# Reading a minibinder interface one substitution at a time

The target was a rhodanese-like domain-containing protein from Paenibacillus, possibly a single domain of it, and the starting design was a helical minibinder of 63 residues.

Target sequence: MFIWMIILAAIFLSQLRNQWPVKGLQYISAIELRKMKNSTTLKIIDVRDASDFYEDHCTDAINIYVGRLPFVWSNHIRDGDTIVLLGTDHRSINKSARILNKKAGIKSIYAAFYQNINDPKINKRIICS

Starting design: SLAATMIIAIHIVFPDDEDYEYRQKGYEKVAEYNERLANGEDEEEAEEKLIKDILEIILEAFN

Predicted complex (target, then binder):
Amino acid sequence: MFIWMIILAAIFLSQLRNQWPVKGLQYISAIELRKMKNSTTLKIIDVRDASDFYEDHCTDAINIYVGRLPFVWSNHIRDGDTIVLLGTDHRSINKSARILNKKAGIKSIYAAFYQNINDPKINKRIICS
Amino acid sequence: SLAATMIIAIHIVFPDDEDYEYRQKGYEKVAEYNERLANGEDEEEAEEKLIKDILEIILEAFN
Repeated sequence: MFIWMIILAAIFLSQLRNQWPVKGLQYISAIELRKMKNSTTLKIIDVRDASDFYEDHCTDAINIYVGRLPFVWSNHIRDGDTIVLLGTDHRSINKSARILNKKAGIKSIYAAFYQNINDPKINKRIICS
Repeated sequence: SLAATMIIAIHIVFPDDEDYEYRQKGYEKVAEYNERLANGEDEEEAEEKLIKDILEIILEAFN
């Protein structure tokens, strides 16, 4: 009987963790990202799977799949970089931000949604050029 | 059993590749619990310690 309560509590804590606000992560619009690109040097990291990145991506972006990020971040990120994460959903972006917060000690991270060229809403045109 | 239940709970809370270190900490605490029982320690005390240890690991993930 109490076993089910523990399992339900674990499920609740897992969901709470997924929704927990990521300190220093700020979601920005495609227009805001374009303005930042014009006035500031950015490190743009696309956290999508490599096959999605290969099919369509910003030429300025570096692909680091979220699952690899904990192990390879130091190869790409230097102190003082302004980081922008690109992804397709909140879960992957928030996870990437938590990893960078913990592993790299980065306190301010920006994020924008990247949308596939086949999507009717194309953020790519605004942020990538 | 409590040990099996805690292993399941750890995997529910920490399912991802980047959670590996949290999972390893959990496995260590379950091993310590089993050793305490094998050494004849009081079952309720060992269970309470395991629950506390696992909860501490989970709370670390929120910081």

Every structure here, and every gain, loss or tie in binding, is a computational estimate rather than a measurement.

The binder's first helix lay along a hydrophobic helix near the target's N-terminus. Binder T5, M6, I8, I12 and V13 covered target I6, I7, A10 and I11, while the backbones of I12 and V13 hydrogen-bonded to target S14 and R17, respectively.

The following loop and second helix faced a basic surface. Binder D16 formed salt bridges with target R91 and K95, binder D19 with target R17, and binder E21 with target K103. Binder E18 rested on target P70, K95 and I99, and binder Y22 hydrogen-bonded to target K102. In the third helix, binder I58 met target L13, and binder F62 lay against target L16, R17 and W20. Binder F14 and A61 also leaned on R17.

Each variant was built on, and compared with, the best design so far, called the baseline.

## 1. D42S

With D42S, predicted binding came out about equal to the baseline. Position 42 sat in a binder loop, where neither aspartate nor serine made lasting contact with the target. Removing a charge away from the interface apparently mattered little, and D42 was retained.

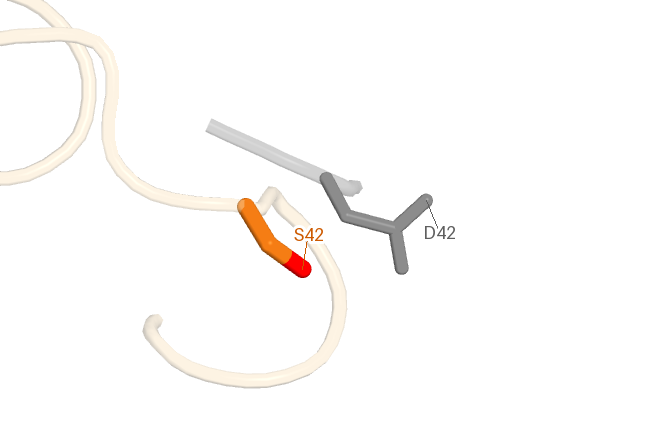
Close-up of D42S with no target residue near enough to draw; in the close-ups, the old side chain is gray, the new one orange and target residues blue. Here and below, any dashes link polar atoms that lie close in one sampled model; the text follows the consensus of the predictions, so the two can differ.

## 2. I58V

The I58V substitution greatly enhanced predicted affinity for the target. Valine is one carbon smaller than isoleucine, and it still packed against target L13 from the third helix. The new contacts appeared elsewhere: binder T5 reached target I3, binder D17 hydrogen-bonded to target Y65, and binder E18 settled against target V66. The smaller side chain may have let the whole binder seat more comfortably. This variant became the baseline.

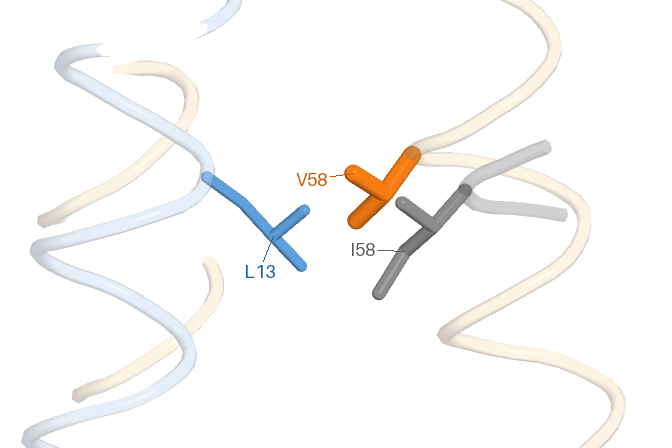
Close-up of I58V with target L13.

## 3. M6I

The computed binding call for M6I was a large loss. Methionine in the first helix had packed against target I6, which the new isoleucine only grazed. Isoleucine branches close to the backbone and probably lacked the flexible reach needed here. Despite some new contacts, binder D17 lost its hydrogen bond to target Y65, and binder Y20 and E21 came off target F71. M6 stayed.

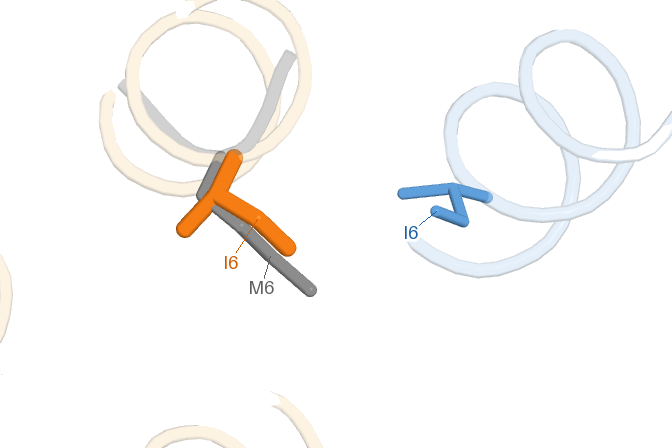
Close-up of binder M6I with target I6.

## 4. F14M

For the F14M variant, predicted affinity declined sharply. The phenylalanine in this binder loop had rested against target R17, whereas methionine scarcely reached it. An aromatic ring offers arginine a broad, flat surface that a flexible chain may not replace. Binder D17 also lost its hydrogen bond to target Y65, and binder E18 left target V66 and G67. F14 was kept.

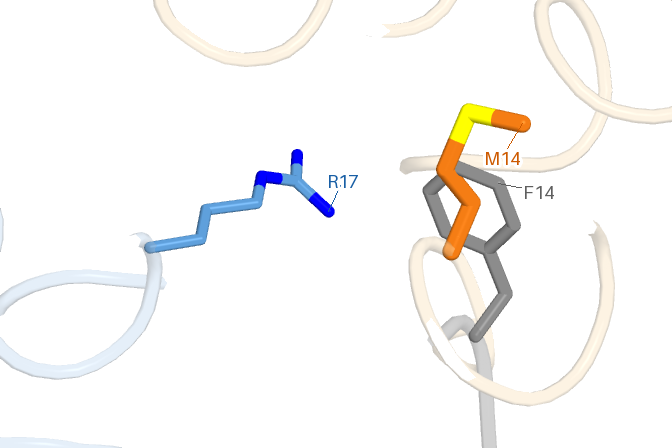
Close-up of F14M with target R17.

## 5. F62L

When F62L was evaluated, the result was predicted to bind far more loosely than the baseline. Near the end of the third helix, phenylalanine had spanned target L16, R17 and W20, with a backbone hydrogen bond to target R98. Leucine kept R17 and W20 but lost L16, and the backbone bond moved to W20. The smaller residue seemed to fill the site incompletely, and it was not adopted.

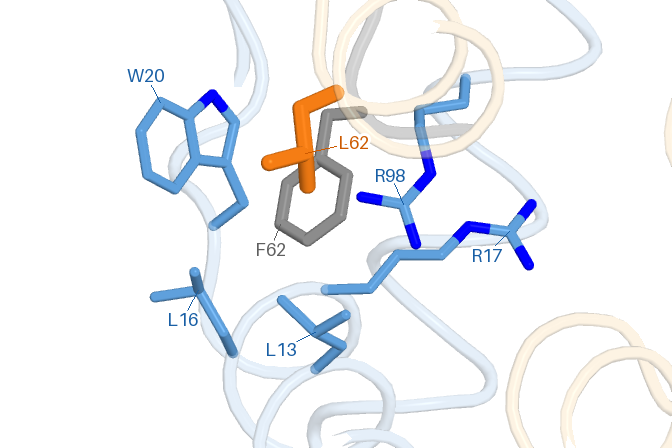
Close-up of F62L with target L13, L16, R17, W20 and R98.

## 6. D19W

Binding after D19W was predicted to be much weaker. In the baseline, this second-helix aspartate formed salt bridges with both target R17 and K95. The variant could not be placed reliably on the target, so its contacts were unknown. A bulky, uncharged ring was plausibly a poor replacement for a compact acid between positive charges. D19 remained.

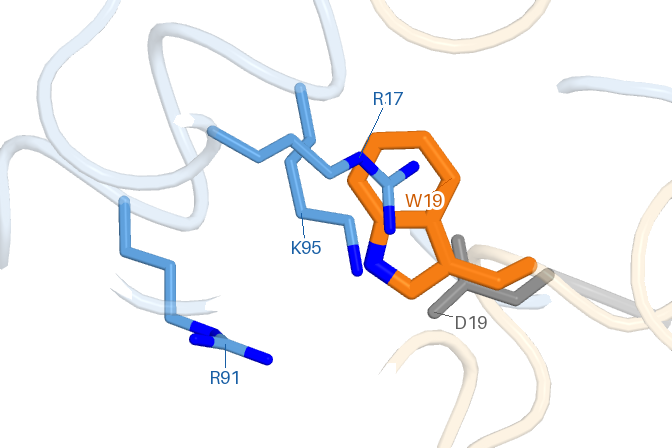
Close-up of D19W with target R17, R91 and K95, the variant laid onto the earlier design's pose.

## 7. A9R

With A9R, modelled binding came out far below the baseline. Alanine in the first helix had only brushed target I6, I7 and A10, and the arginine variant gave no trustworthy binding arrangement. Light contact need not mean spare room: a long, charged side chain probably could not fit where these hydrophobic helices met. A9 was retained.

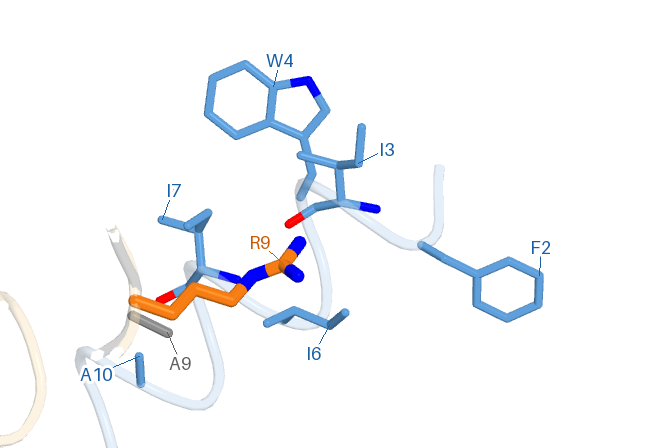
Close-up of A9R with target F2, I3, W4, I6, I7 and A10, the variant laid onto the earlier design's pose.

## 8. L55I

The L55I substitution strongly reduced predicted affinity. Neither residue at this third-helix position touched the target consistently, so direct contacts did not explain the result. Elsewhere, the hydrogen bonds from binder V13 to target R17 and from binder D17 to target Y65 disappeared. Moving the side-chain branch may have disturbed the binder's own packing. L55 stayed.

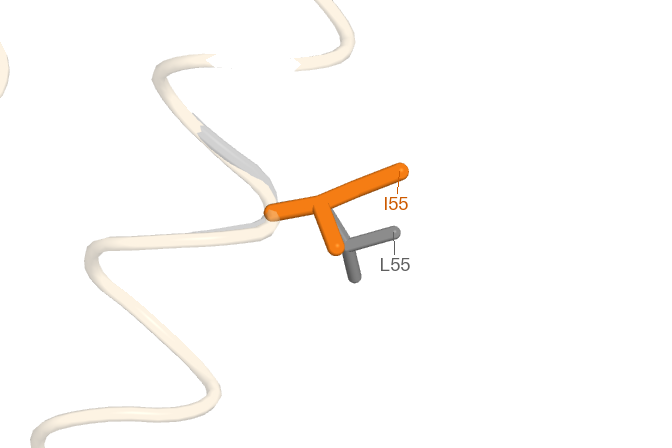
Close-up of L55I, the old binder laid onto the new pose, with no target residue near enough to draw.

## 9. A61V

For A61V, the computed call was a large loss in binding. Both alanine and valine packed against target R17 from the third helix, but with valine present, binder F14 no longer did. Binder D17 also lost its bond to target Y65, and binder E18 left target V66. The extra bulk may have crowded the residues gathered around the arginine. A61 was kept.

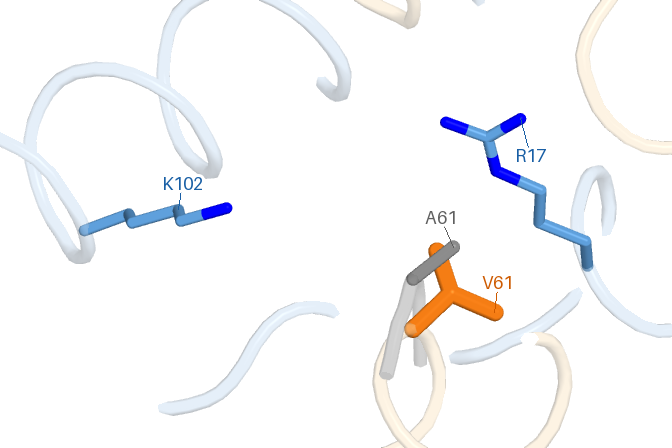
Close-up of A61V with target R17 and K102.

## 10. I12F

For the I12F variant, predicted affinity fell steeply. Isoleucine near the end of the first helix had nestled against target I7, A10 and I11, with its backbone hydrogen-bonded to target S14. With phenylalanine, the placement of the binder became uncertain. Both residues are hydrophobic, so the likelier problem was the size and shape of the ring. I12 remained.

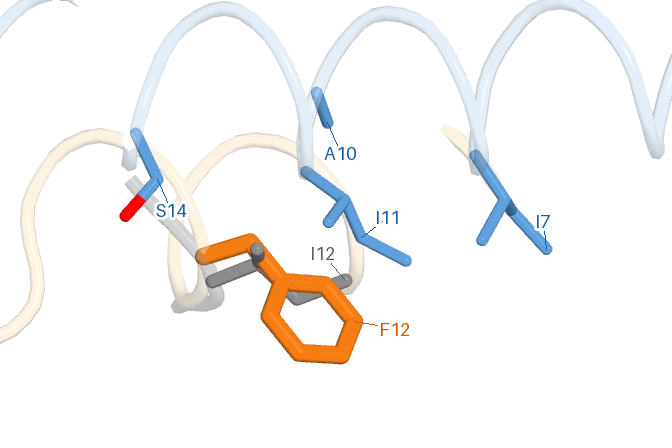
Close-up of I12F with target I7, A10, I11 and S14.

## 11. E60D

On evaluation, E60D was predicted to give a tighter binder than the baseline. Glutamate at this third-helix position had held target K102 only through a backbone hydrogen bond. Aspartate kept that bond and added a salt bridge to the same lysine, suggesting that the shorter side chain placed its charge better. Binder T5 also gained target I7, while binder E18 lost target G67. The new baseline carried I58V+E60D.

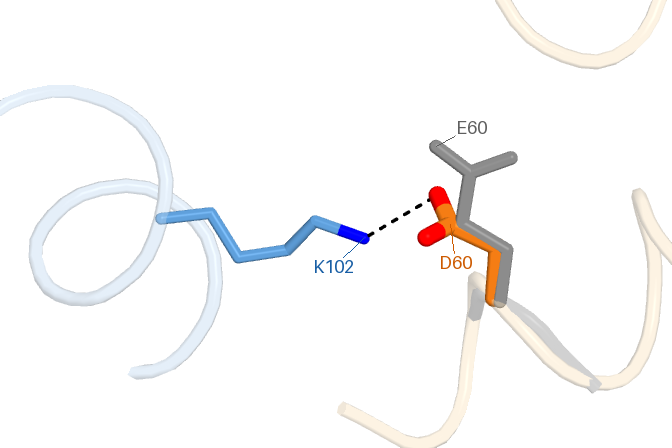
Close-up of E60D with target K102.

## 12. E18D

Binding after E18D was expected to be much weaker. Glutamate in the second helix had packed against target V66 and K95 and formed a salt bridge with that lysine. Aspartate kept the bridge but packed against target P70 and I99 instead. Binder D17 lost target Y65, and binder D19 lost its bridge to K95. Charge alone was apparently insufficient without glutamate's reach, and E18 was retained.

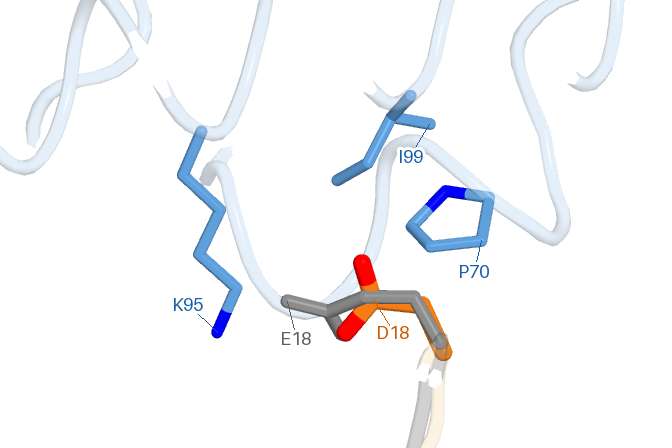
Close-up of E18D with target P70, K95 and I99, the old binder laid onto the new pose.

## 13. F62W

With F62W, predicted binding came out far weaker than the baseline. Tryptophan still covered target L16, R17 and W20, but the backbone hydrogen bond shifted from target R98 to R17. That arginine in turn lost its bond to binder V13, its packing with binder F14 and its salt bridge with binder D19. Taken with F62L, this suggested a site sized for phenylalanine, which stayed.

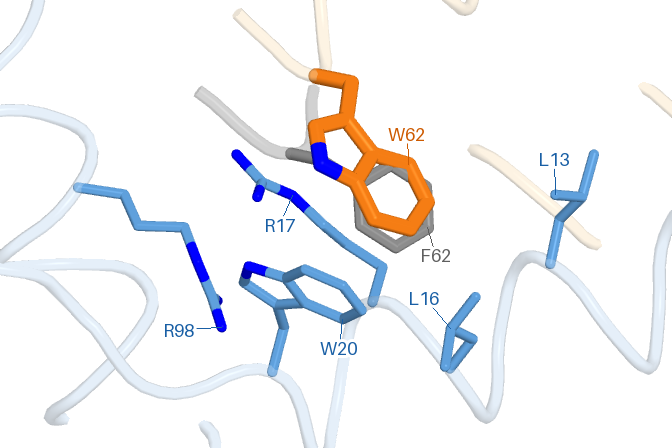
Close-up of F62W with target L13, L16, R17, W20 and R98.

## 14. E18L

The E18L substitution markedly reduced computed affinity. Leucine preserved the packing against target V66 but lost both the packing and the salt bridge with target K95. As with E18D, binder D17 left target Y65 and binder D19 lost its bridge to K95. The position seemed to need length and negative charge together, so E18 was kept.

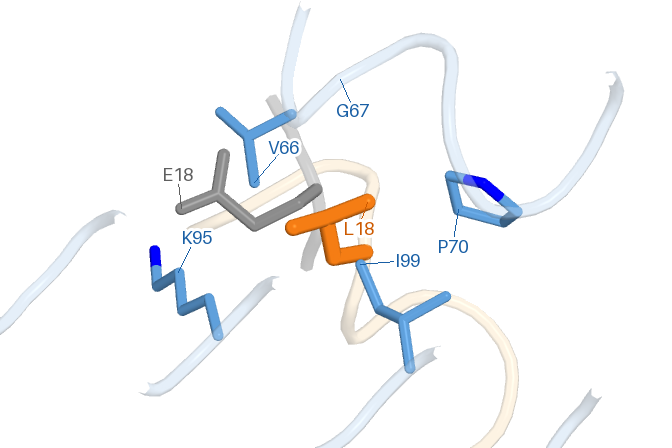
Close-up of E18L with target V66, G67, P70, K95 and I99.

## 15. F14W

The predicted binding call for F14W was a large loss. Phenylalanine had packed against target R17, but no dependable complex emerged with tryptophan. Since methionine had also fared poorly, this loop position appeared to need a ring, though not one as large as tryptophan's. F14 remained.

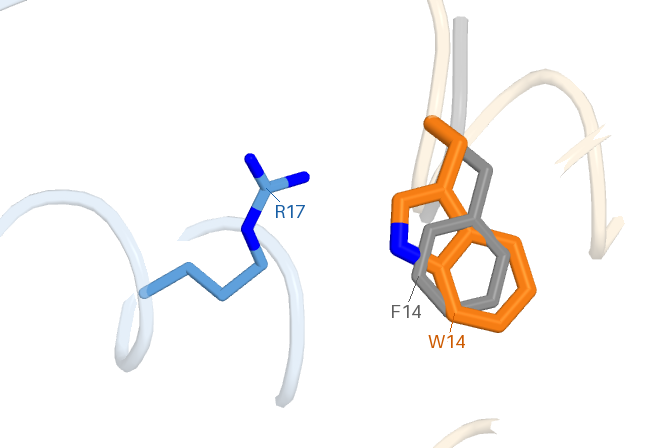
Close-up of F14W with target R17.

## 16. D17E

For the D17E variant, predicted affinity held roughly steady. Aspartate at the start of the second helix had packed against and hydrogen-bonded to target Y65. Glutamate instead packed against target G67 and formed a salt bridge with target R68. Binder E18 regained G67, while binder E21 lost target F71. These exchanges appeared to cancel, and the baseline kept D17.

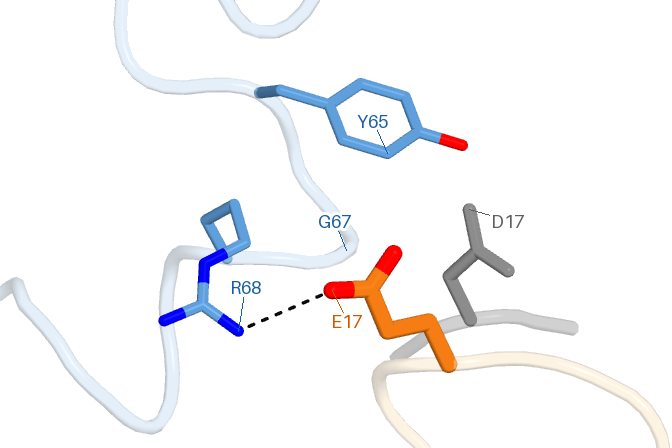
Close-up of binder D17E with target Y65, G67 and R68.

## 17. D19E

When D19E was evaluated, it was predicted to bind much more loosely than the baseline. Glutamate preserved the salt bridges with target R17 and K95, so the local contacts did not explain the drop. However, binder T5 left target I7, binder V13 lost its backbone bond to R17, and binder D17 lost its bond to target Y65. Fitting the longer acid may have shifted the binder, which agreed with D19W in pointing to limited room. D19 stayed.

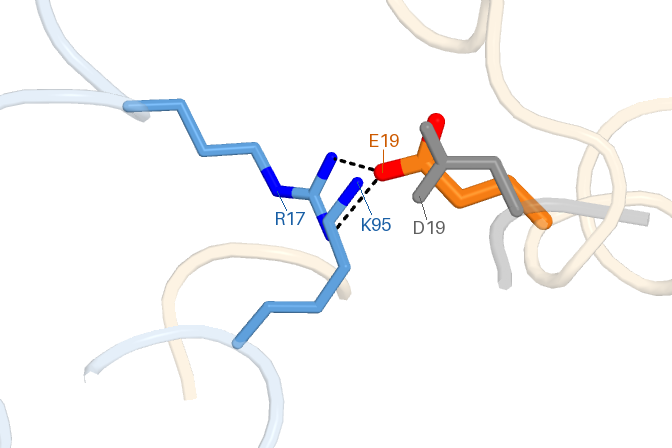
Close-up of D19E with target R17 and K95.

## What this target wants from a binder

The best design overall was I58V+E60D. Its predicted binding was far stronger than that of the starting design, and its interface was modelled with confidence.

Final design: SLAATMIIAIHIVFPDDEDYEYRQKGYEKVAEYNERLANGEDEEEAEEKLIKDILEIVLDAFN

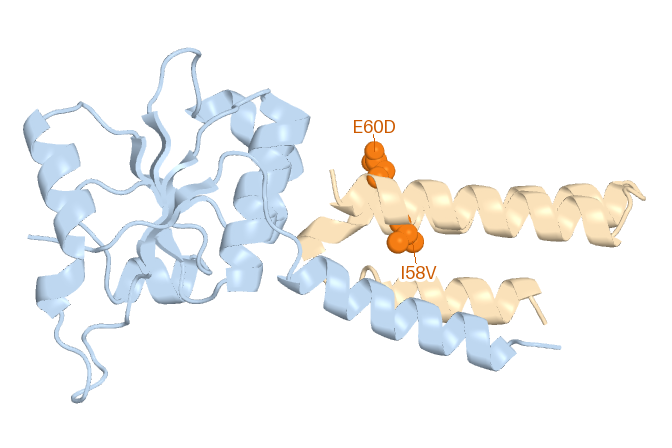
The whole final complex, with the target pale blue, the binder pale orange and the side chains that differ from the start as orange spheres.

Along the target's N-terminal helix, the predictions favored closely fitted nonpolar residues: flexible methionine at binder position 6, small alanine at 9, isoleucine at 12 and valine at 58. Around target R17, they favored phenylalanine at binder positions 14 and 62 and alanine at 61. Both phenylalanines did better than either a nonaromatic replacement or tryptophan.

On the basic surface, the predictions favored acids of particular lengths: glutamate at binder position 18 to span target V66 and K95, aspartate at 19 between target R17 and K95, and aspartate at 60 beside target K102. Binder position 17 accepted either acid, and position 42 tolerated serine. The salt bridges from binder D16 and E21 were present in the final design, but those positions were never varied.

The predictions argued against added bulk at binder positions 9, 12, 19 and 61, against leucine in place of the acid at 18, and against isoleucine at 6 or at 55, even though the latter made no lasting target contact. Above all, they favored side chains that suited their own site while leaving the wider contacts around target R17 and K95 intact.